A tryptophan lies on a helix of the target, a CMP/dCMP-type deaminase domain-containing protein, with acidic residues close by. The site runs from this helix across a neighbouring strand to the target's N-terminal helix, and the binder is a 66-residue miniprotein.

Target sequence: MNPREMLATAVAEARAGLAEGGVPIGAALFTRDGKLLGRGHNRRVQWDDPAIHAETDAFRAAGRQRDYRDTVMVTTLSPCWYCSGLVRQFNIGAVIIGEASNFHGGHDWLAELGVEVAVLDDPDCTAMLGSFIEANPALWHEDIGVAD

Starting binder: RVQMYVPEKFLKVLLRYLKKKPGITYRVYELPPHFGRPPFRVVLEMDDKLDRELLNWMLENANKYR

Structure prediction before any mutation:
């Protein structure tokens, strides 16, 4: 499965989150060969739980794996600091990122550590989150830990 | 377009690949390091066919140079 097709799964999750009234960020964990292990989206609004980012939701949905080195984390937005830490902690081999314009997280650090990092500059990812931020700036600032 | 973030070891491999792909234009930016070896941001522009080929190549080759 091509990385752009993997991203489409994360985009579908982001759209599901938006339709539920949440922050439209989606993610999926694949094997390098393209097998879907788990998918998820930001649920801070839906579950009143700021710890549930798209990446953590997808990681949990994948269930216990004994080895993550040959997995790919696909996310619509650059992973924040603690989701970047999750990638590092479990040695997830690659991160495919829909966009990093609305937020630039820890992917520079991951690349330095040898994680394969590609930002695909997907306009749908950029527009979907950008529109949400314009309509909900206080909620977005809360999600990224920034005071108003 | 695509932005790849790569360590120095993989940059050399990527540049060899790119020499064989004249339809890909690119620029390389050295980033400040956290550990004393700088990572690199490579901004690449290409048509859809080369985009898919590059990204498939990336997944096939990245783990070899970790």

Every structure and every effect on binding described here comes from computation, and none from measurement. Each step makes one edit to the running best, which at first is the starting binder.

Q: The binder's H34, in a loop, rests against the target's W109 and E112 and hydrogen-bonds to E112 through side chain and backbone. What does H34Y do?

A: Predicted affinity is higher, and H34Y joins the running best. The tyrosine keeps the backbone bond to the target's E112 and lies against its D108 and W109. The binder's P39 also reaches the target's A111, and binder R66 bonds to the backbone of target G93. The larger ring probably covers this helix better.

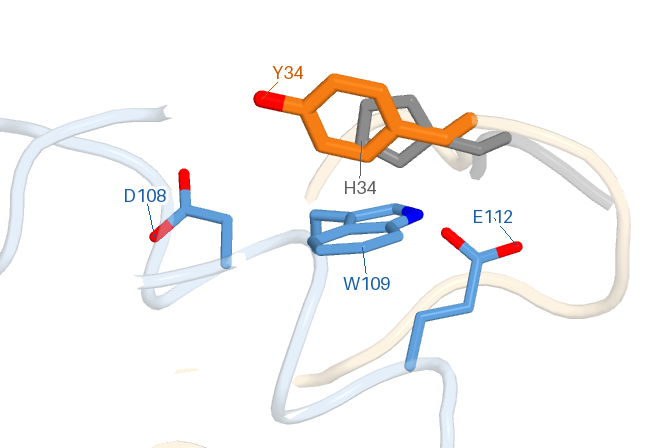
H34Y with the old side chain in gray, the new one in orange, and the target's D108, W109 and E112 in blue. These views use one predicted model apiece and draw its polar contacts as dashes; the description keeps to bonds found in a majority of the models.

Q: On the binder's first strand, Q3 pairs backbone to backbone with the target's V119, and touches and hydrogen-bonds to its D121. How does Q3F fare?

A: It is predicted to bind much more weakly and is dropped. The strands still pair and the ring meets the target's V119 and D121, but the bond to D121 goes. The binder's R1 also loses its backbone bond to target R4 and its packing on D121, so the ring may crowd this end of the strand.

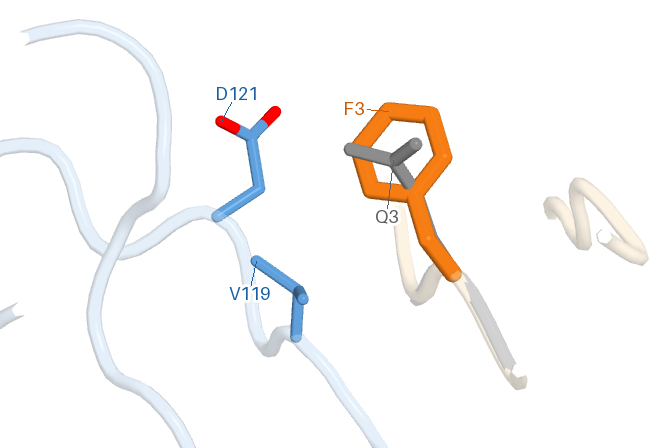
Q3F beside the target's V119 and D121.

Q: M58, on the binder's second helix, sits against the target's E116 and A118. What follows from M58R?

A: Predicted affinity is far lower, so methionine stays. The complex cannot be modelled reliably, which leaves the new contacts unknown. Despite the nearby glutamate, a large charged group may be hard to accommodate against the target's strand.

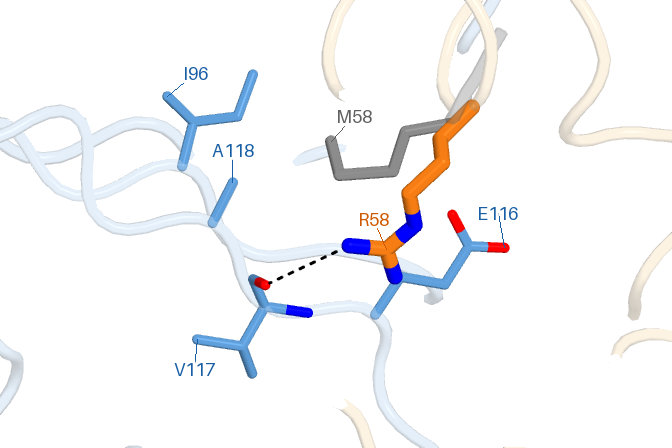
M58R with the target's I96, E116, V117 and A118.

Q: The binder's Q3 offers a neutral amide to the target's acidic D121. What happens with Q3K?

A: The edit is predicted to weaken binding greatly and is set aside. Lysine keeps the strand pairing and forms a salt bridge with the target's D121, yet the binder's R1 again loses its backbone bond to target R4. That disturbance may contribute, and a new salt bridge evidently does not guarantee a gain.

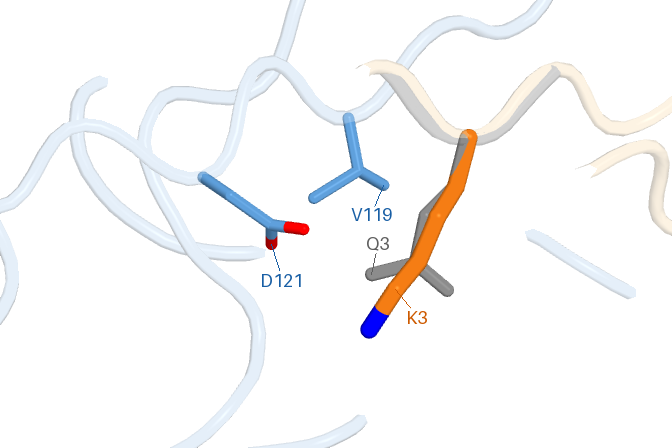
Q3K next to the target's V119 and D121.

Q: From the binder's second helix, R52 makes a salt bridge with the target's E5, and both leans on and forms a backbone hydrogen bond with its N2. What about R52H?

A: This variant is predicted to bind far more weakly, and arginine remains. No trustworthy arrangement of the two chains emerges. Histidine is shorter and mostly uncharged, and its rigid ring may fit poorly at the start of the target's helix.

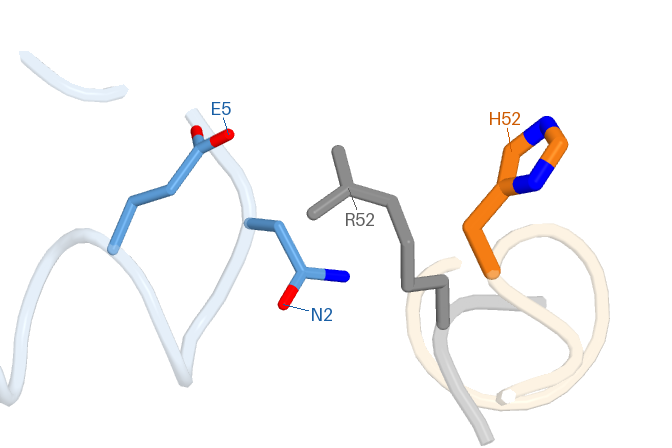
R52H laid onto the earlier design's pose, with the target's N2 and E5.

Q: M4, on the binder's first strand, only grazes the target's V117 and A118. What is the effect of M4V?

A: Predicted affinity is lower, so the edit is not kept. Valine makes equally faint contact, but the surroundings shift. Binder Y5 trades the target's V119 for A111 and a bond to D108, binder M58 leaves target A118, and binder R1 loses its bond to target R4. The cost is probably indirect, through how the strand sits.

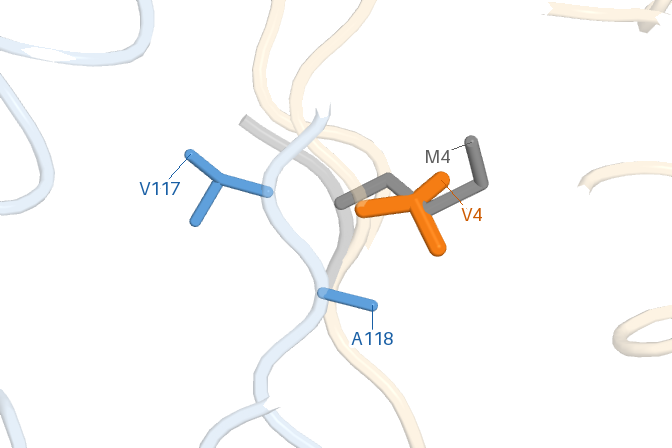
M4V near the target's V117 and A118.

Q: The binder's loop residue P33 just brushes the target's E112. How does P33S turn out?

A: The design is predicted to bind more tightly, and P33S is carried forward with H34Y. Serine hydrogen-bonds to the target's E112, and the backbone of binder R37 takes over a bond to that glutamate from binder G36. Proline has no hydrogen to donate, so serine plausibly suits the carboxylate better.

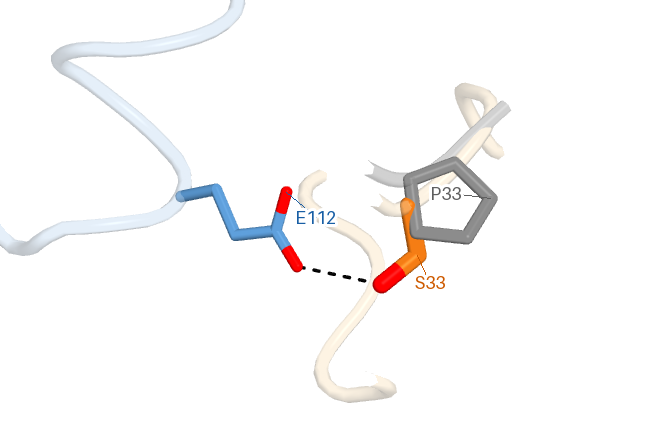
P33S and the target's E112.

Q: L55, on the binder's second helix, nestles against the target's P3, R4 and L120. What does L55E bring?

A: Predicted affinity is much lower, and leucine is retained. The model offers no dependable placement for the binder. Although the target's R4 is positive, its P3 and L120 are nonpolar, and pulling a carboxylate out of water to lie against them is probably costly.

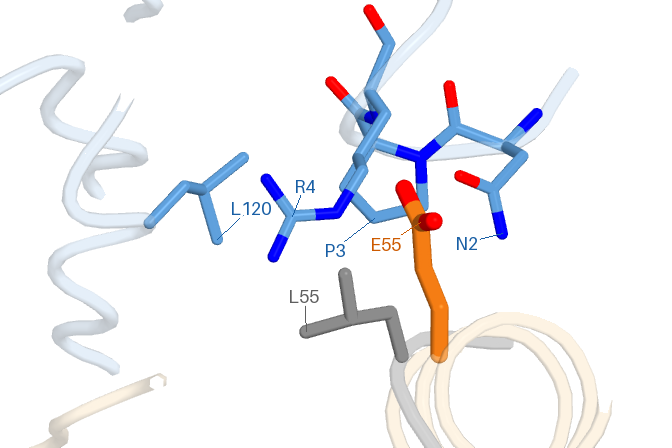
L55E laid onto the earlier design's pose, with the target's N2, P3, R4 and L120.

Q: The binder's Y5 pairs its backbone with the target's V117, hydrogen-bonds to its H107, and lies across its H107, D108, V117 and V119. What comes of Y5K?

A: Lysine is predicted to weaken binding sharply and is discarded. With no reliable complex to inspect, the likely explanation is that a thin, charged chain cannot replace a broad ring spanning the target's helix and strand.

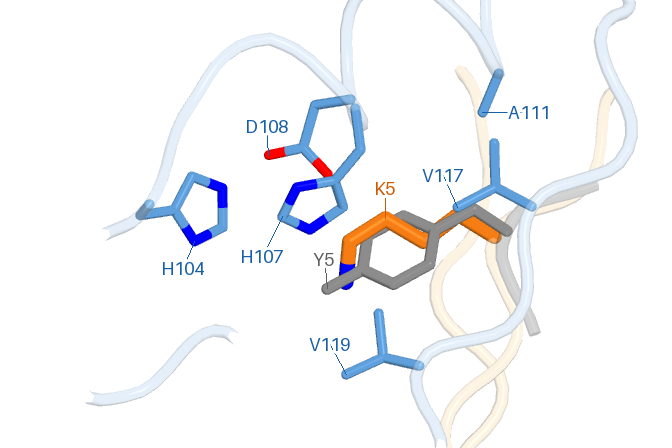
Y5K among the target's H104, H107, D108, A111, V117 and V119.

Q: The binder's L55 meets the target's P3, R4 and L120 with a branched, nonpolar side chain. How does its isomer compare, in L55I?

A: It is predicted to bind much more weakly, so the running best stands. Isoleucine touches the same target residues, and the contacts do not explain the loss. Branching closer to the backbone may spoil the fit or suit the helix less well.

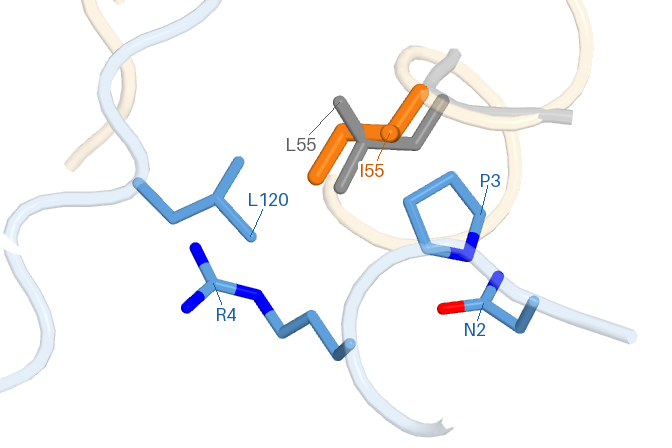
L55I with the target's N2, P3, R4 and L120.

Q: L31, in the binder's loop, makes only glancing contact with the target's D108. What does L31F do?

A: Predicted affinity is far lower, and the edit is left behind. The ring does settle on the target's D108, while binder D51 stops packing against target R4. These small changes hardly account for the drop, though covering a carboxylate with a nonpolar ring may be unfavorable.

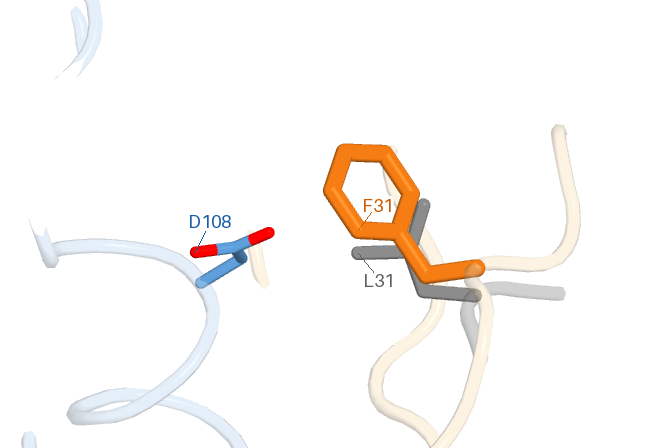
L31F beside the target's D108.

Q: L55Q puts a neutral, polar side chain where the binder's leucine contacts the target's P3, R4 and L120. What is the result?

A: The edit is predicted to weaken binding greatly and is not adopted. No credible bound structure results. Taken with glutamate and isoleucine, this suggests that the spot needs both leucine's nonpolar character and its shape.

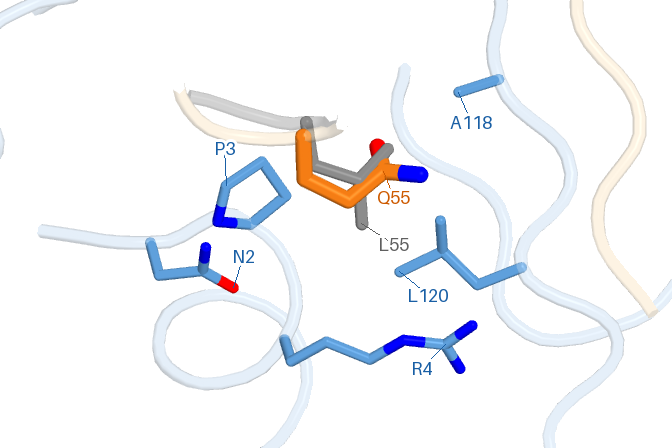
L55Q with the target's N2, P3, R4, A118 and L120.

Q: The binder's Q3 still touches and hydrogen-bonds to the target's D121. What happens when Q3E turns the amide into an acid?

A: Predicted affinity is about the same, and glutamine stays. Glutamate keeps the backbone pairing with the target's V119 but leaves its D121, while binder G36 regains a backbone bond to target E112. The side-chain bond to D121 thus seems dispensable, and its loss is unlikely to explain Q3F.

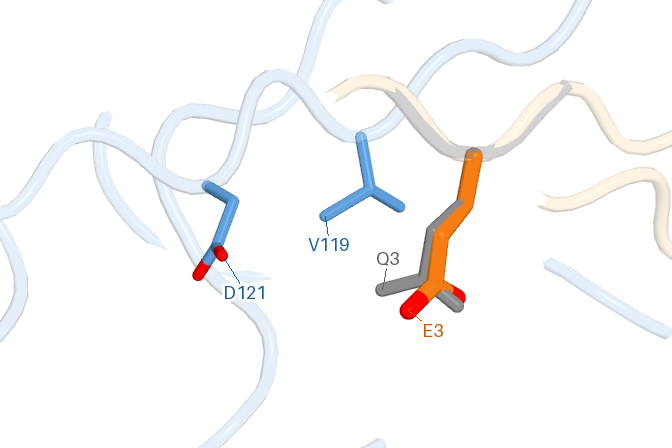
Q3E alongside the target's V119 and D121.

Q: R66, at the binder's C-terminus, rests on the target's G114. How does R66Y fare?

A: The variant is predicted to bind far more weakly, so arginine is kept. Its position on the target is too uncertain to read contacts from. A flexible arginine can donate hydrogen bonds to exposed loop carbonyls, a role that a stiff tyrosine may fill poorly.

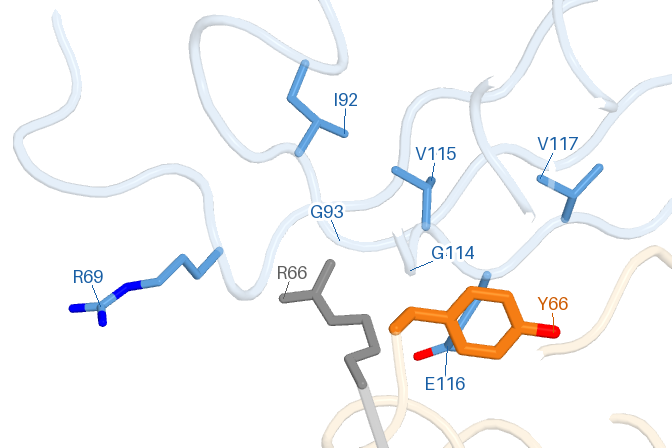
R66Y laid onto the earlier design's pose, with the target's R69, I92, G93 and G114 through V117.

Q: The binder's R52 lies on the target's N2 and pairs with its E5. What follows when R52E reverses the charge?

A: Predicted affinity is lower, and the running best is unchanged. The backbone bond to the target's N2 survives, but the packing and salt bridge disappear. Histidine cost more in its own step, so charge is probably only part of the story, with shape mattering too.

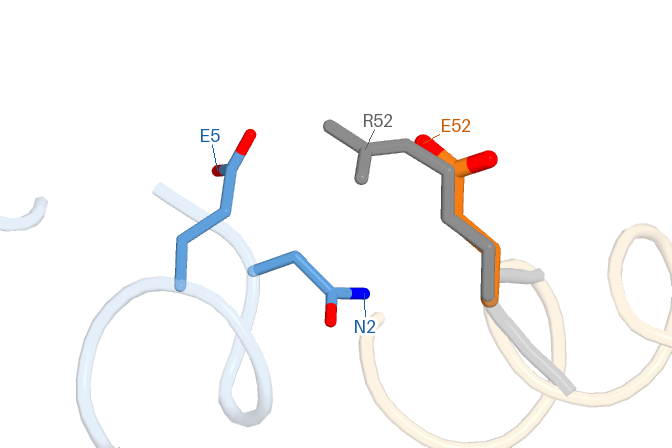
R52E near the target's N2 and E5.

Q: D51, on the binder's second helix, touches the target's R4 and forms a salt bridge with it. What is the effect of D51E?

A: It is predicted to strengthen binding, and the running best now carries H34Y + P33S + D51E. The salt bridge persists, though neither this residue nor binder L55 now presses against target R4. The binder's Y5, P7 and F10 gain contact with the target's H104, G114 and E116 respectively, while Y5 loses its bond to target H107. The longer side chain may hold the charge pair while letting the binder settle differently.

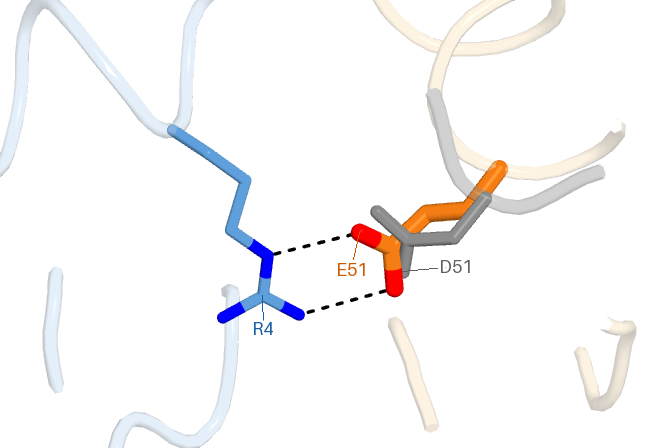
D51E and the target's R4.

Q: The binder's Q3 now hydrogen-bonds to the target's D121 and pairs with the backbone of its V119. What about Q3I?

A: Predicted affinity hardly changes, and the edit is not carried forward. Isoleucine keeps only the backbone pairing, again suggesting that the bond to the target's D121 adds little. The contacts do not clearly show why this position accepts isoleucine and glutamate but not phenylalanine or lysine, which were tried on an earlier running best.

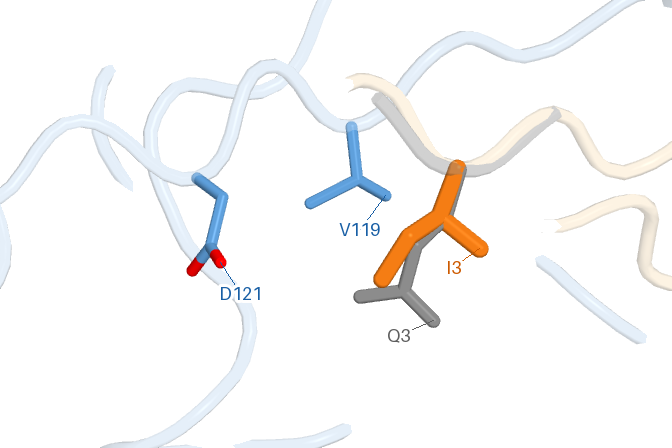
Q3I with the target's V119 and D121.

Q: Near the binder's C-terminus, N63 bonds to the backbone of the target's R69, touches its G93, and makes a backbone bond to its E116. What does N63G do?

A: It is predicted to bind about as tightly, so asparagine remains. Glycine retains just the bond to the target's E116, which binder P7 now also touches, and binder R66 loses a bond to target I92. The asparagine side chain apparently contributes little on balance.

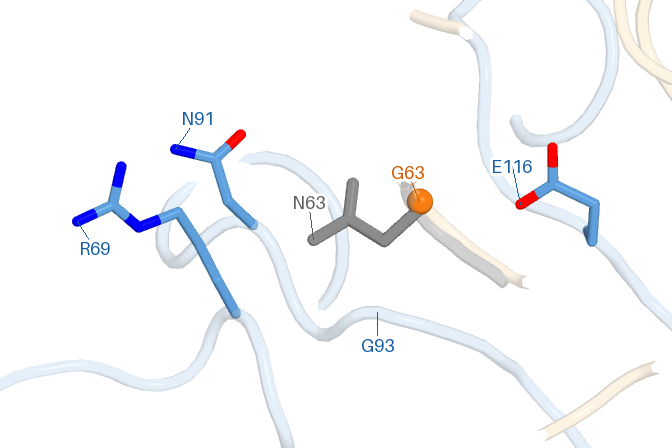
N63G among the target's R69, N91, G93 and E116.

Q: In the running best, the binder's M58 lies against the target's A118. How does M58L compare?

A: Predicted affinity is essentially level, and methionine stays. Leucine leans on the target's E116 instead. Set beside M58R, this suggests that a moderately sized nonpolar side chain matters more here than the exact contact.

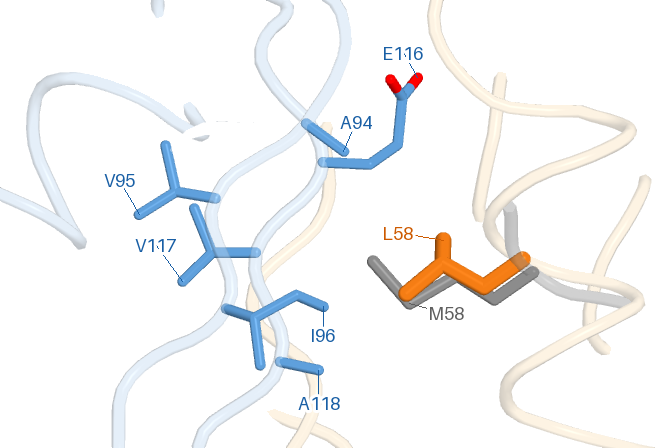
M58L with the target's A94, V95, I96, E116, V117 and A118.

The best design overall carries P33S + H34Y + D51E. It is predicted to bind much more tightly than the starting binder, and its interface is modelled with confidence.

Final binder: RVQMYVPEKFLKVLLRYLKKKPGITYRVYELPSYFGRPPFRVVLEMDDKLERELLNWMLENANKYR

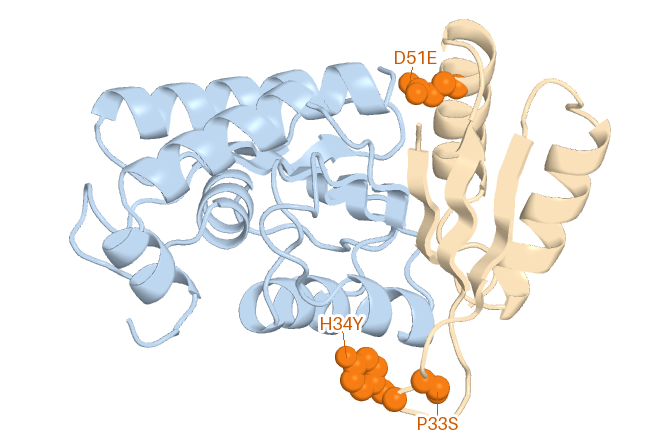
The whole final complex, with the target pale blue, the binder pale orange, and the side chains that differ from the start as orange spheres.

The predictions favor a binder whose first strand pairs with the target's V117 and V119 and places a tyrosine at position 5 across the adjoining helix. Binder position 3 accepts glutamine, glutamate or isoleucine but fares badly with phenylalanine or lysine, and position 4 prefers methionine to valine. In the binder's loop, they favor tyrosine at 34 against the target's W109 and a small hydrogen-bond donor at 33 for its E112, with leucine rather than phenylalanine at 31.

On the binder's second helix, the predictions call for leucine at 55 against the target's P3 and L120, where even isoleucine is costly. They also favor glutamate at 51 facing target R4, arginine at 52 facing target E5, and methionine or leucine at 58. At the tail, arginine at 66 suits the target's loop backbone, while the side chain at 63 seems optional. The changes to avoid most are polar side chains at 55, positive charges at 5 and 58, and rings in place of the arginines at 52 and 66.